The starting design was a helical minibinder of 94 residues, set against a nitroreductase from Eubacteriales with its second, third and fourth helices touching the target. All structures and binding outcomes described here were computed, and none was measured.

Target sequence: MEFTKCVSGRRSIRIYKKNTVDREILEKIVATAIFSPSWKNCQAIRYTVIDNLDLKNQIADQCILGFAPNQNVIKSAPVLVIQTIIASRSGFERDGSYSTVKGDGWEMFDAGISAQTFCLSAYNEGLGTLIMGLFDESRLIELVNIPEGQKVISLIALGYPDETPTMPKRKDVSQILTFV

Starting binder sequence: GKREETKKILEESAAFIKSAAKEIEQEVKEEKDPEKKELYKAYYEIFASKKFAKFLLADIEKALEKGDDKKALKLAKDKFNLLEAAYKQQKSLQ

The predicted pose of the binder on its target:
């Protein structure tokens, strides 16, 4: 897919077809997300794929605060992806001190770059995604056995879209860009 | 100690849940935009549903039963912060 088409065409998708997603496609998506830059190339982002229906439904029932819109998305999408980061690498010195005044904020920065690369790569494969940030992290870590020392950054629903959302209103370049 | 702090946070959580549920329920009734109204109902259920309270307590009680007071306190703080985050998200829709 042409790059500009990919960036402008990607949408948050909440309604998915029931079709399964081949694991080889998921590997291809992650292979692309690997090219995301990170703080001093620390490469601390990790992806855990949940394509097991029973476990995915347990996550929706136990980790989503009973928030029905996101529970329904997780249950209906064929895949849920858990984005984590190995803690205390991005934005940190070897002695554990912060490298800058932004503290551990660089972890969220790295995660954002990787998540967008992931979502664009998924869209290039004909898939839709939804990034979700409201979840019970501690319950999720225990239920899925996320390795100690990792933080859960986001959940990403993934599947073939069964909707065509309209493009949300975008700001003009002049609202974001300033020449000095 | 840590057990007393944990119990206090649980009491504060229960009070916050009740207050948030009452407030959001009234905002559901007052909201005229059907799409926002449905979203407010979904947030209302976070605070009104016994399922979230069950999972909140179960993890904390399990830690206390193992004598892991440090973990119990951390869980209590983290889950209270999660309640606050959900509340703030609903307020941001207004």
């Amino acid at each position: 897919m042409e790059f500009t088409k990919c960036v402008s065409g990607r949408r948050s998708i909440r309604i998915y077809k029931k079709n399964t997603v081949d694991r080889e496609i998921l590997e291809k998506i992650v292979a692309t997300a690997i090219f995301s830059p990170s703080w001093k190339n620390c490469q601390a982002i990790r992806y855990t794929v949940i394509d097991n229906l029973d476990l995915k439904n347990q996550i929706a029932d136990q980790c989503i605060l009973g928030f029905a819109p996101n529970q329904n998305v997780i249950k209906s999408a064929p895949v849920l992806v858990i984005q984590t980061i190995i803690a205390s690498r991005s934005g940190f010195e070897r002695d554990g001190s912060y490298s800058t005044v932004k503290g551990d904020g660089w972890e969220m920065f790295d995660a954002g770059i990787s998540a967008q690369t992931f979502c664009l790569s998924a869209y290039n494969e004909g898939l839709g995604t939804l990034i979700m940030g409201l979840f019970d992290e501690s319950r999720l870590i225990e239920l899925v056995n996320i390795p100690e020392g990792q933080k859960v950054i986001s959940l990403i629903a993934l599947g073939y879209p069964d909707e065509t959302p309209t493009m949300p209103k975008r700001k003009d370049v002049s609202q974001i860009l300033t020449f000095v | 100690g840590k057990r007393e702090e944990t119990k206090k946070i649980l009491e504060e959580s229960a009070a916050f849940i009740k207050s948030a549920a009452k407030e959001i329920e009234q905002e559901v009734k007052e909201e005229k935009d059907p799409e926002k109204k449905e979203l407010y109902k979904a947030y209302y259920e976070i605070f009104a549903s016994k399922k979230f309270a069950k999972f909140l307590l179960a993890d904390i009680e399990k830690a206390l039963e193992k004598g892991d007071d440090k973990k119990a306190l951390k869980l209590a703080k983290d889950k209270f912060n999660l309640l606050e985050a959900a509340y703030k998200q609903q307020k941001s829709l207004q």

On binder helix 2, Leu39, Ala42, Tyr43 and Ile46 gathered around target Phe67, a loop residue. Nearby target Leu65 met binder Ile46, Phe52 and Leu82, one from each contacting helix. Binder Phe55 lay against target Gln62, and binder Ala86 against target Leu134. Salt bridges joined binder Lys79 to target Asp136 and binder Asp59 to target Arg139. Each step applied swaps to the template, meaning the best design so far.

The first step, p.Tyr43Phe/p.Ala85Ser, left predicted binding about the same, and the template was unchanged. Binder Phe43 still rested on target Phe67, suggesting that the hydroxyl was dispensable. On helix 4, Ser85 gave up only a glancing contact with target Leu134.

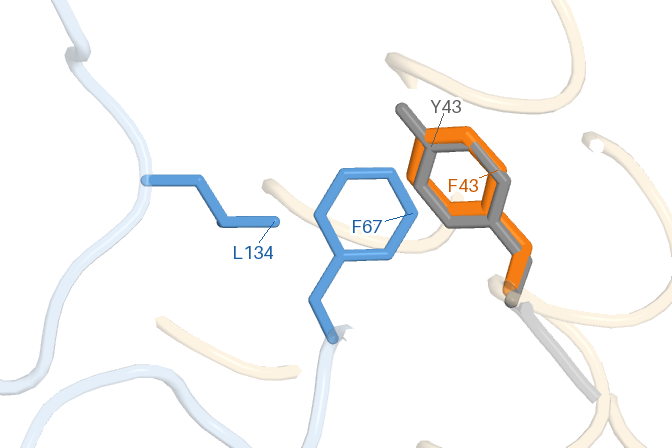
The p.Tyr43Phe swap, with the old side chain in gray, the new one in orange, and target Phe67 and Leu134 in blue. In every panel, a dashed line is a polar contact in that particular model; only those that persist from model to model count as bonds in the text.

With p.Lys79His/p.Leu82His, the design was far less likely to bind, by the model. These helix 4 positions had supplied the bridge to target Asp136 and packing against target Leu65, Phe135 and Asp136. The variant could not be placed reliably, so its contacts were unknown. Histidine, polar and mostly uncharged, may have been a poor substitute in either role.

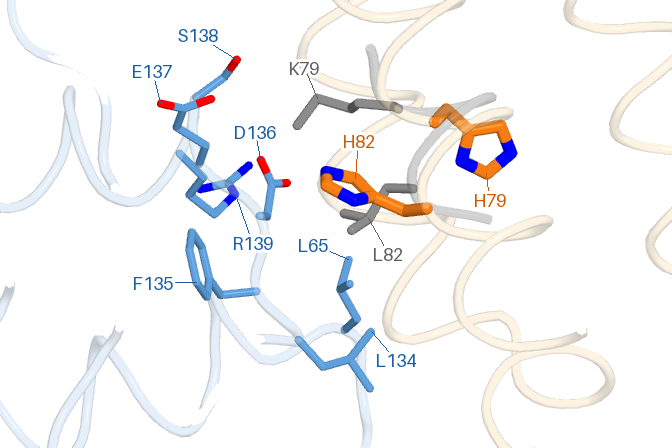
The p.Lys79His/p.Leu82His swaps beside target Leu65 and the stretch from Leu134 to Arg139.

Next, p.Leu82Ala/p.Ala86Val was predicted to bind much more weakly. Binder Val86 still met target Leu134, but Ala82 held none of the leucine's contacts. A lone methyl group was probably too short to cover target Leu65, although the two swaps were not separated.

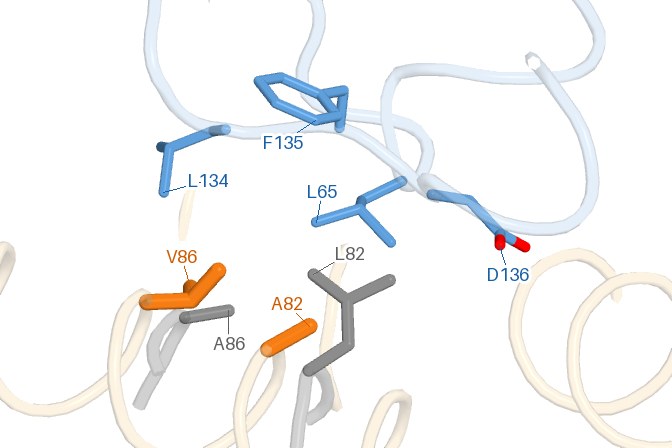
The p.Leu82Ala/p.Ala86Val swaps with target Leu65, Leu134, Phe135 and Asp136.

The pair p.Phe55Trp/p.Lys79Leu weakened predicted binding. On helix 3, Trp55 reached target Arg139 as well as Gln62, and binder Lys74 and Asp78 gained hydrogen bonds to target Ser138. However, Leu79 could not bridge to target Asp136, and binder Leu82 left target Phe135. The additions apparently did not make up for the missing charge pair.

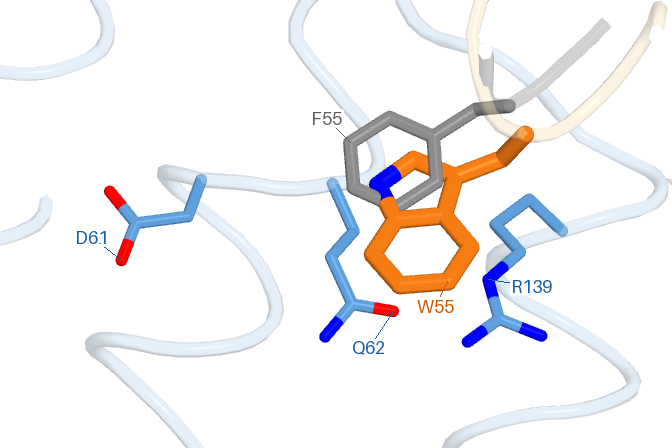
The p.Phe55Trp swap near target Asp61, Gln62 and Arg139.

The variant p.Glu27Asp/p.Phe55Ile was predicted to bind more tightly and became the template. Binder Ile55 lay against target Gln62, as phenylalanine had, while position 27 on helix 1 had no lasting target contact in either form. A smaller side chain may have fitted better at 55, but the contacts did not explain the gain.

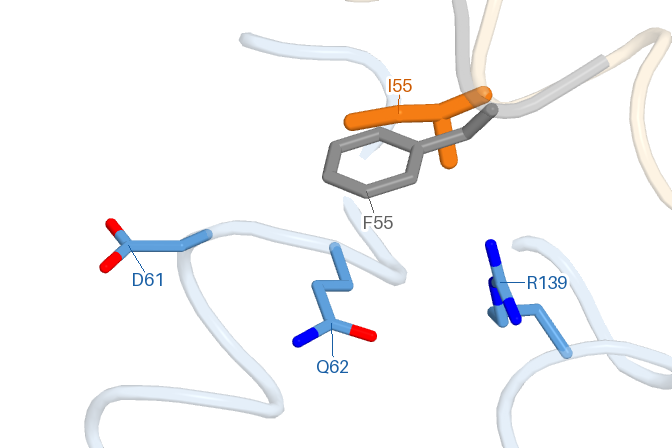
The p.Phe55Ile swap near target Asp61, Gln62 and Arg139.

Adding p.Ser13Thr/p.Glu45Gln made binding more likely, by the model, and both swaps were carried forward. These positions, on helices 1 and 2, engaged the target neither before nor after. The benefit may have been indirect, perhaps through the binder's fold or the removal of a negative charge.

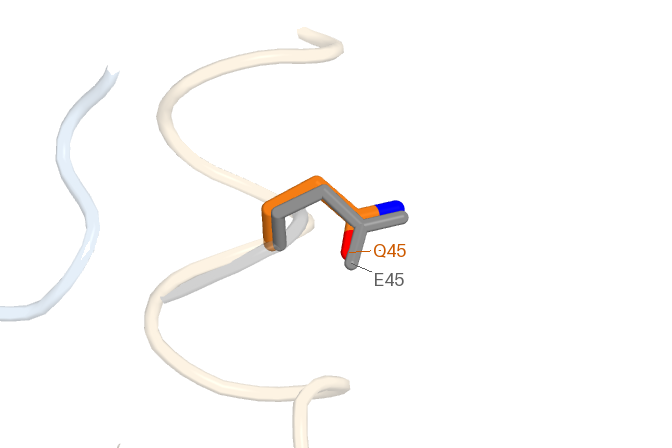
The p.Glu45Gln swap, with no target residue near enough to draw.

For p.Tyr43Phe/p.Lys79Leu, predicted binding was far weaker. In this template, binder Lys79 both leaned on and bridged to target Asp136, and also hydrogen-bonded to target Ser138. Leucine did none of this, and binder Ile55 lost target Gln62. New hydrogen bonds from binder Lys74 and Asp78 to target Ser138 did not compensate. Since Phe43 still met target Phe67 and had been tolerated earlier, losing the lysine was the likelier cause.

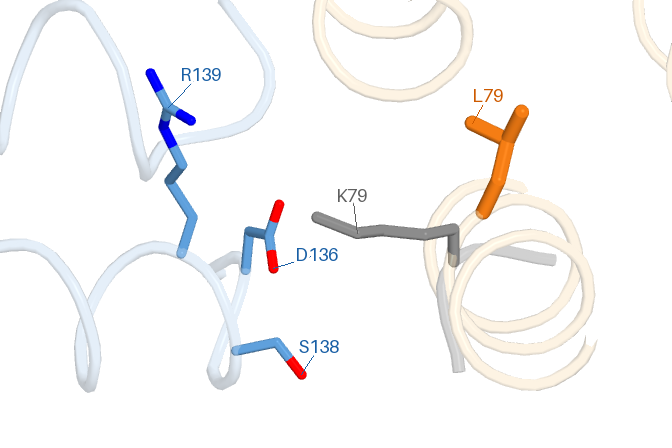
The p.Lys79Leu swap with target Asp136, Ser138 and Arg139.

The step p.Ile55Phe/p.Leu82Met left the design much less likely to bind, by the model. Binder Met82 kept target Leu65 and Asp136 but not Phe135, and binder Ala86 parted from target Leu134. Flexible methionine may have seated helix 4 less well than a branched residue. The restored Phe55, still against target Gln62, could also have contributed.

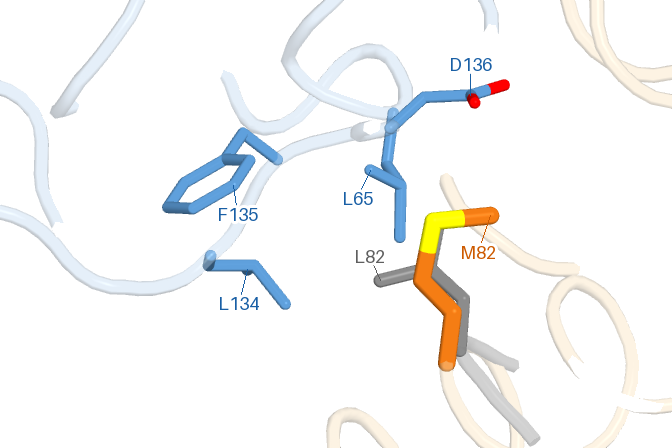
The p.Leu82Met swap among target Leu65, Leu134, Phe135 and Asp136.

Combining p.Ala15Leu/p.Phe52Leu/p.Asp59Glu/p.Lys79Leu sharply lowered the modelled likelihood of binding. Binder Ala15 had lain outside the interface, Phe52 had covered target Leu65 and Gly66, and Asp59 and Lys79 had formed the salt bridges. No dependable placement emerged for the variant. Altering both bridging residues was a plausible cause, but no single swap could be blamed.

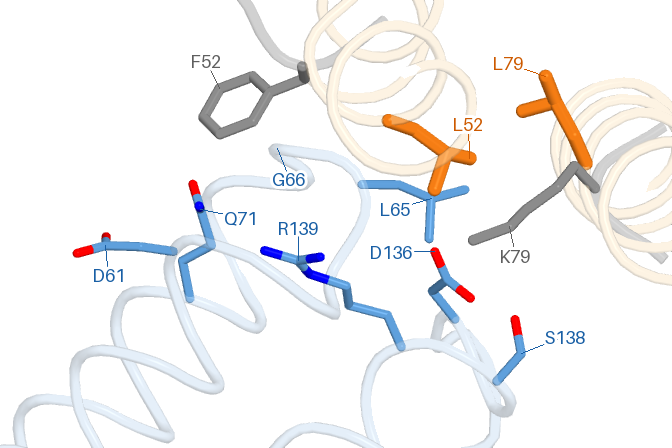
The p.Phe52Leu/p.Lys79Leu swaps, overlaid on the template's pose, with target residues including Leu65, Gly66, Asp136 and Ser138.

A design carrying p.Ile55Lys/p.Asp59Glu was predicted to bind far more weakly. On helix 3, Lys55 lost the packing against target Gln62. Glu59 lost the bridge to target Arg139 yet stayed close to acidic target Asp136 and Glu142. The longer acid thus seemed to keep the aspartate's repulsions without its attraction.

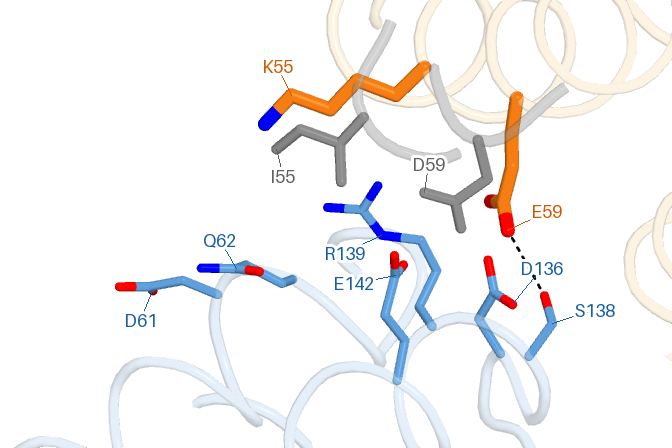
The p.Ile55Lys/p.Asp59Glu swaps with target residues including Gln62, Asp136, Arg139 and Glu142.

After p.Asp59Trp/p.Lys79Asn, binding was much less likely, by the model. Binder Trp59 spread over target Ser138, Arg139 and Glu142, while Asn79 made no stable contact and Ile55 left target Gln62. Both salt bridges were gone, and aromatic bulk appeared to be no replacement on this charged surface.

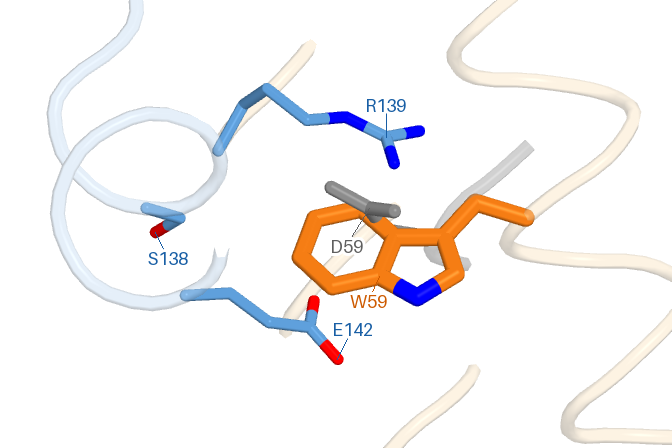
The p.Asp59Trp swap beside target Ser138, Arg139 and Glu142.

The swaps p.Phe52Tyr/p.Leu82Arg greatly weakened predicted binding. Binder Tyr52 retained target Leu65 but not Gly66. Arg82 kept target Phe135 and formed a salt bridge with target Glu137, but gave up Leu65 and Asp136. The new charge pair was probably worth less than the nonpolar packing it displaced.

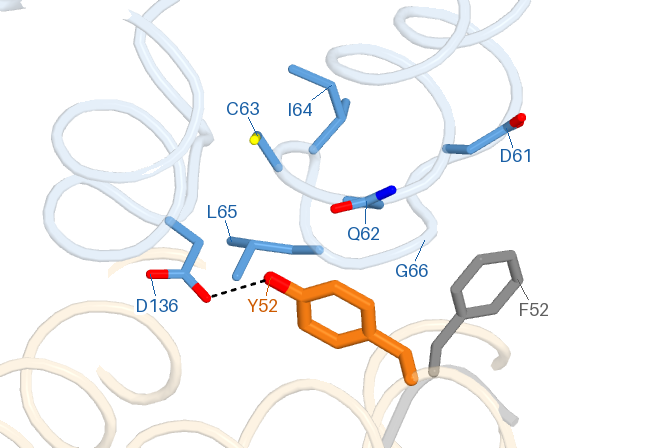
The p.Phe52Tyr swap with target Asp61 through Gly66, and Asp136.

On helix 2, p.Ala42Leu/p.Ile46Ser made the design far less likely to bind, by the model. Binder Leu42 only grazed target Ala68 and Asn72, whereas alanine had nestled against Phe67 and Pro69. Ser46 traded packing on target Leu65 and Phe67 for a hydrogen bond to Gln71. The binder shifted, its Leu39 and Tyr43 left target Phe67, and its Asp59 bridge broke. Crowding at 42, lost hydrophobic surface at 46, or both may have dislodged it.

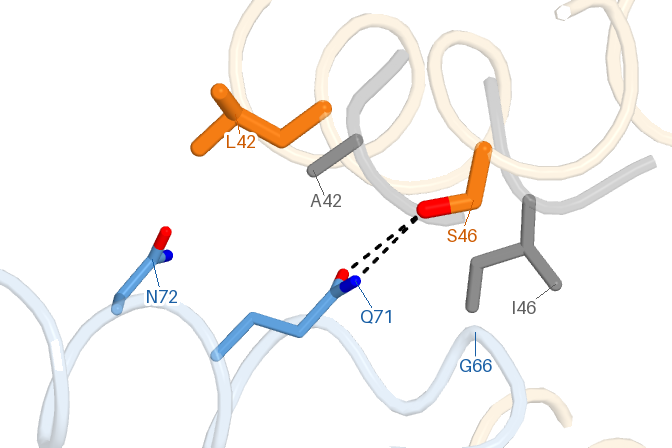
The p.Ala42Leu/p.Ile46Ser swaps near target Gly66, Gln71 and Asn72, with the old binder overlaid on the new pose.

With p.Lys2Leu/p.Ala53Leu, predicted binding tightened, and this variant became the template. Neither position, on helices 1 and 3, held a steady contact with the target before or after. The leucines might have stabilized the binder itself, but the interface offered no explanation.

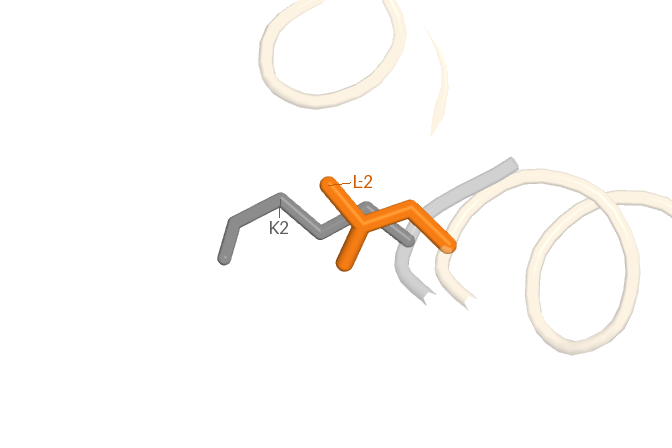
The p.Lys2Leu swap, with no target residue within drawing range.

The step p.Ala15Glu/p.Ala42Ser/p.Phe52Ala/p.Leu82Val gave a design more likely to bind, by the model, and was retained. Binder Ser42 stayed against target Phe67 and Pro69, consistent with a site that suited small residues, and Glu15 remained outside the interface. Ala52 only brushed target Leu65 and Gly66, while Val82 kept Leu65 but released Phe135 and Asp136. The reduced packing did not explain the gain, though it showed that neither a ring at 52 nor leucine's full reach at 82 was essential here.

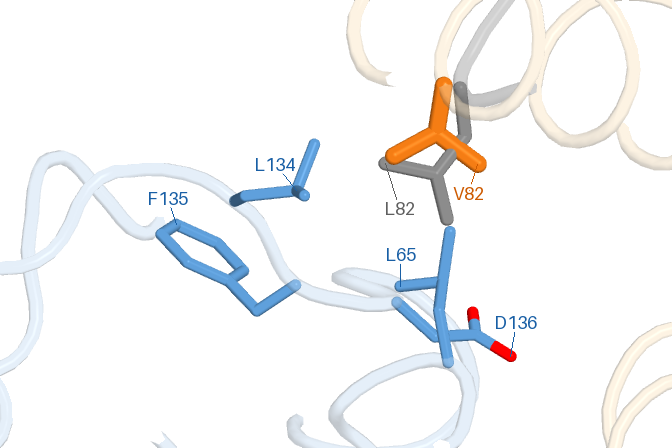
The p.Leu82Val swap with target Leu65, Leu134, Phe135 and Asp136.

This design was the best overall, with a confidently modelled interface, and was predicted to bind far more tightly than the start. It carried p.Lys2Leu/p.Ser13Thr/p.Ala15Glu/p.Glu27Asp/p.Ala42Ser/p.Glu45Gln/p.Phe52Ala/p.Ala53Leu/p.Phe55Ile/p.Leu82Val.

Final binder sequence: GLREETKKILEETAEFIKSAAKEIEQDVKEEKDPEKKELYKSYYQIFASKKALKILLADIEKALEKGDDKKALKLAKDKFNVLEAAYKQQKSLQ

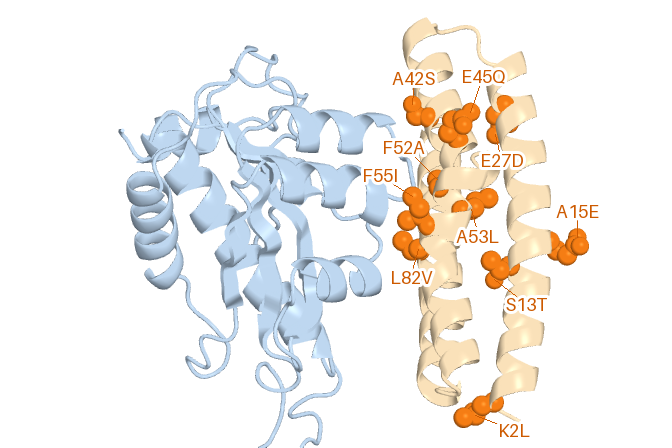
The whole final complex, with the target in pale blue, the binder in pale orange, and side chains that differ from the start as orange spheres.

The predictions favored a binder that covered target Leu65 and Phe67 with mostly nonpolar side chains. On the binder, this meant Leu39, an aromatic ring at 43, Ile46, a small alanine or serine at 42, and a branched leucine or valine at 82. In the final design, binder Ile55, Leu56 and Ala86 added packing against target Gln62, Asp136 and Leu134, respectively. On the charged patch, the predictions favored binder Lys79 opposite target Asp136 and Ser138, and binder Asp59 opposite target Arg139; every variant that replaced either fared worse. Because swaps always came in groups, these preferences remained inferences. They argued against bulk at 42, a small polar residue at 46, a charge at 55 or 82, and trading either salt bridge for additional contacts elsewhere.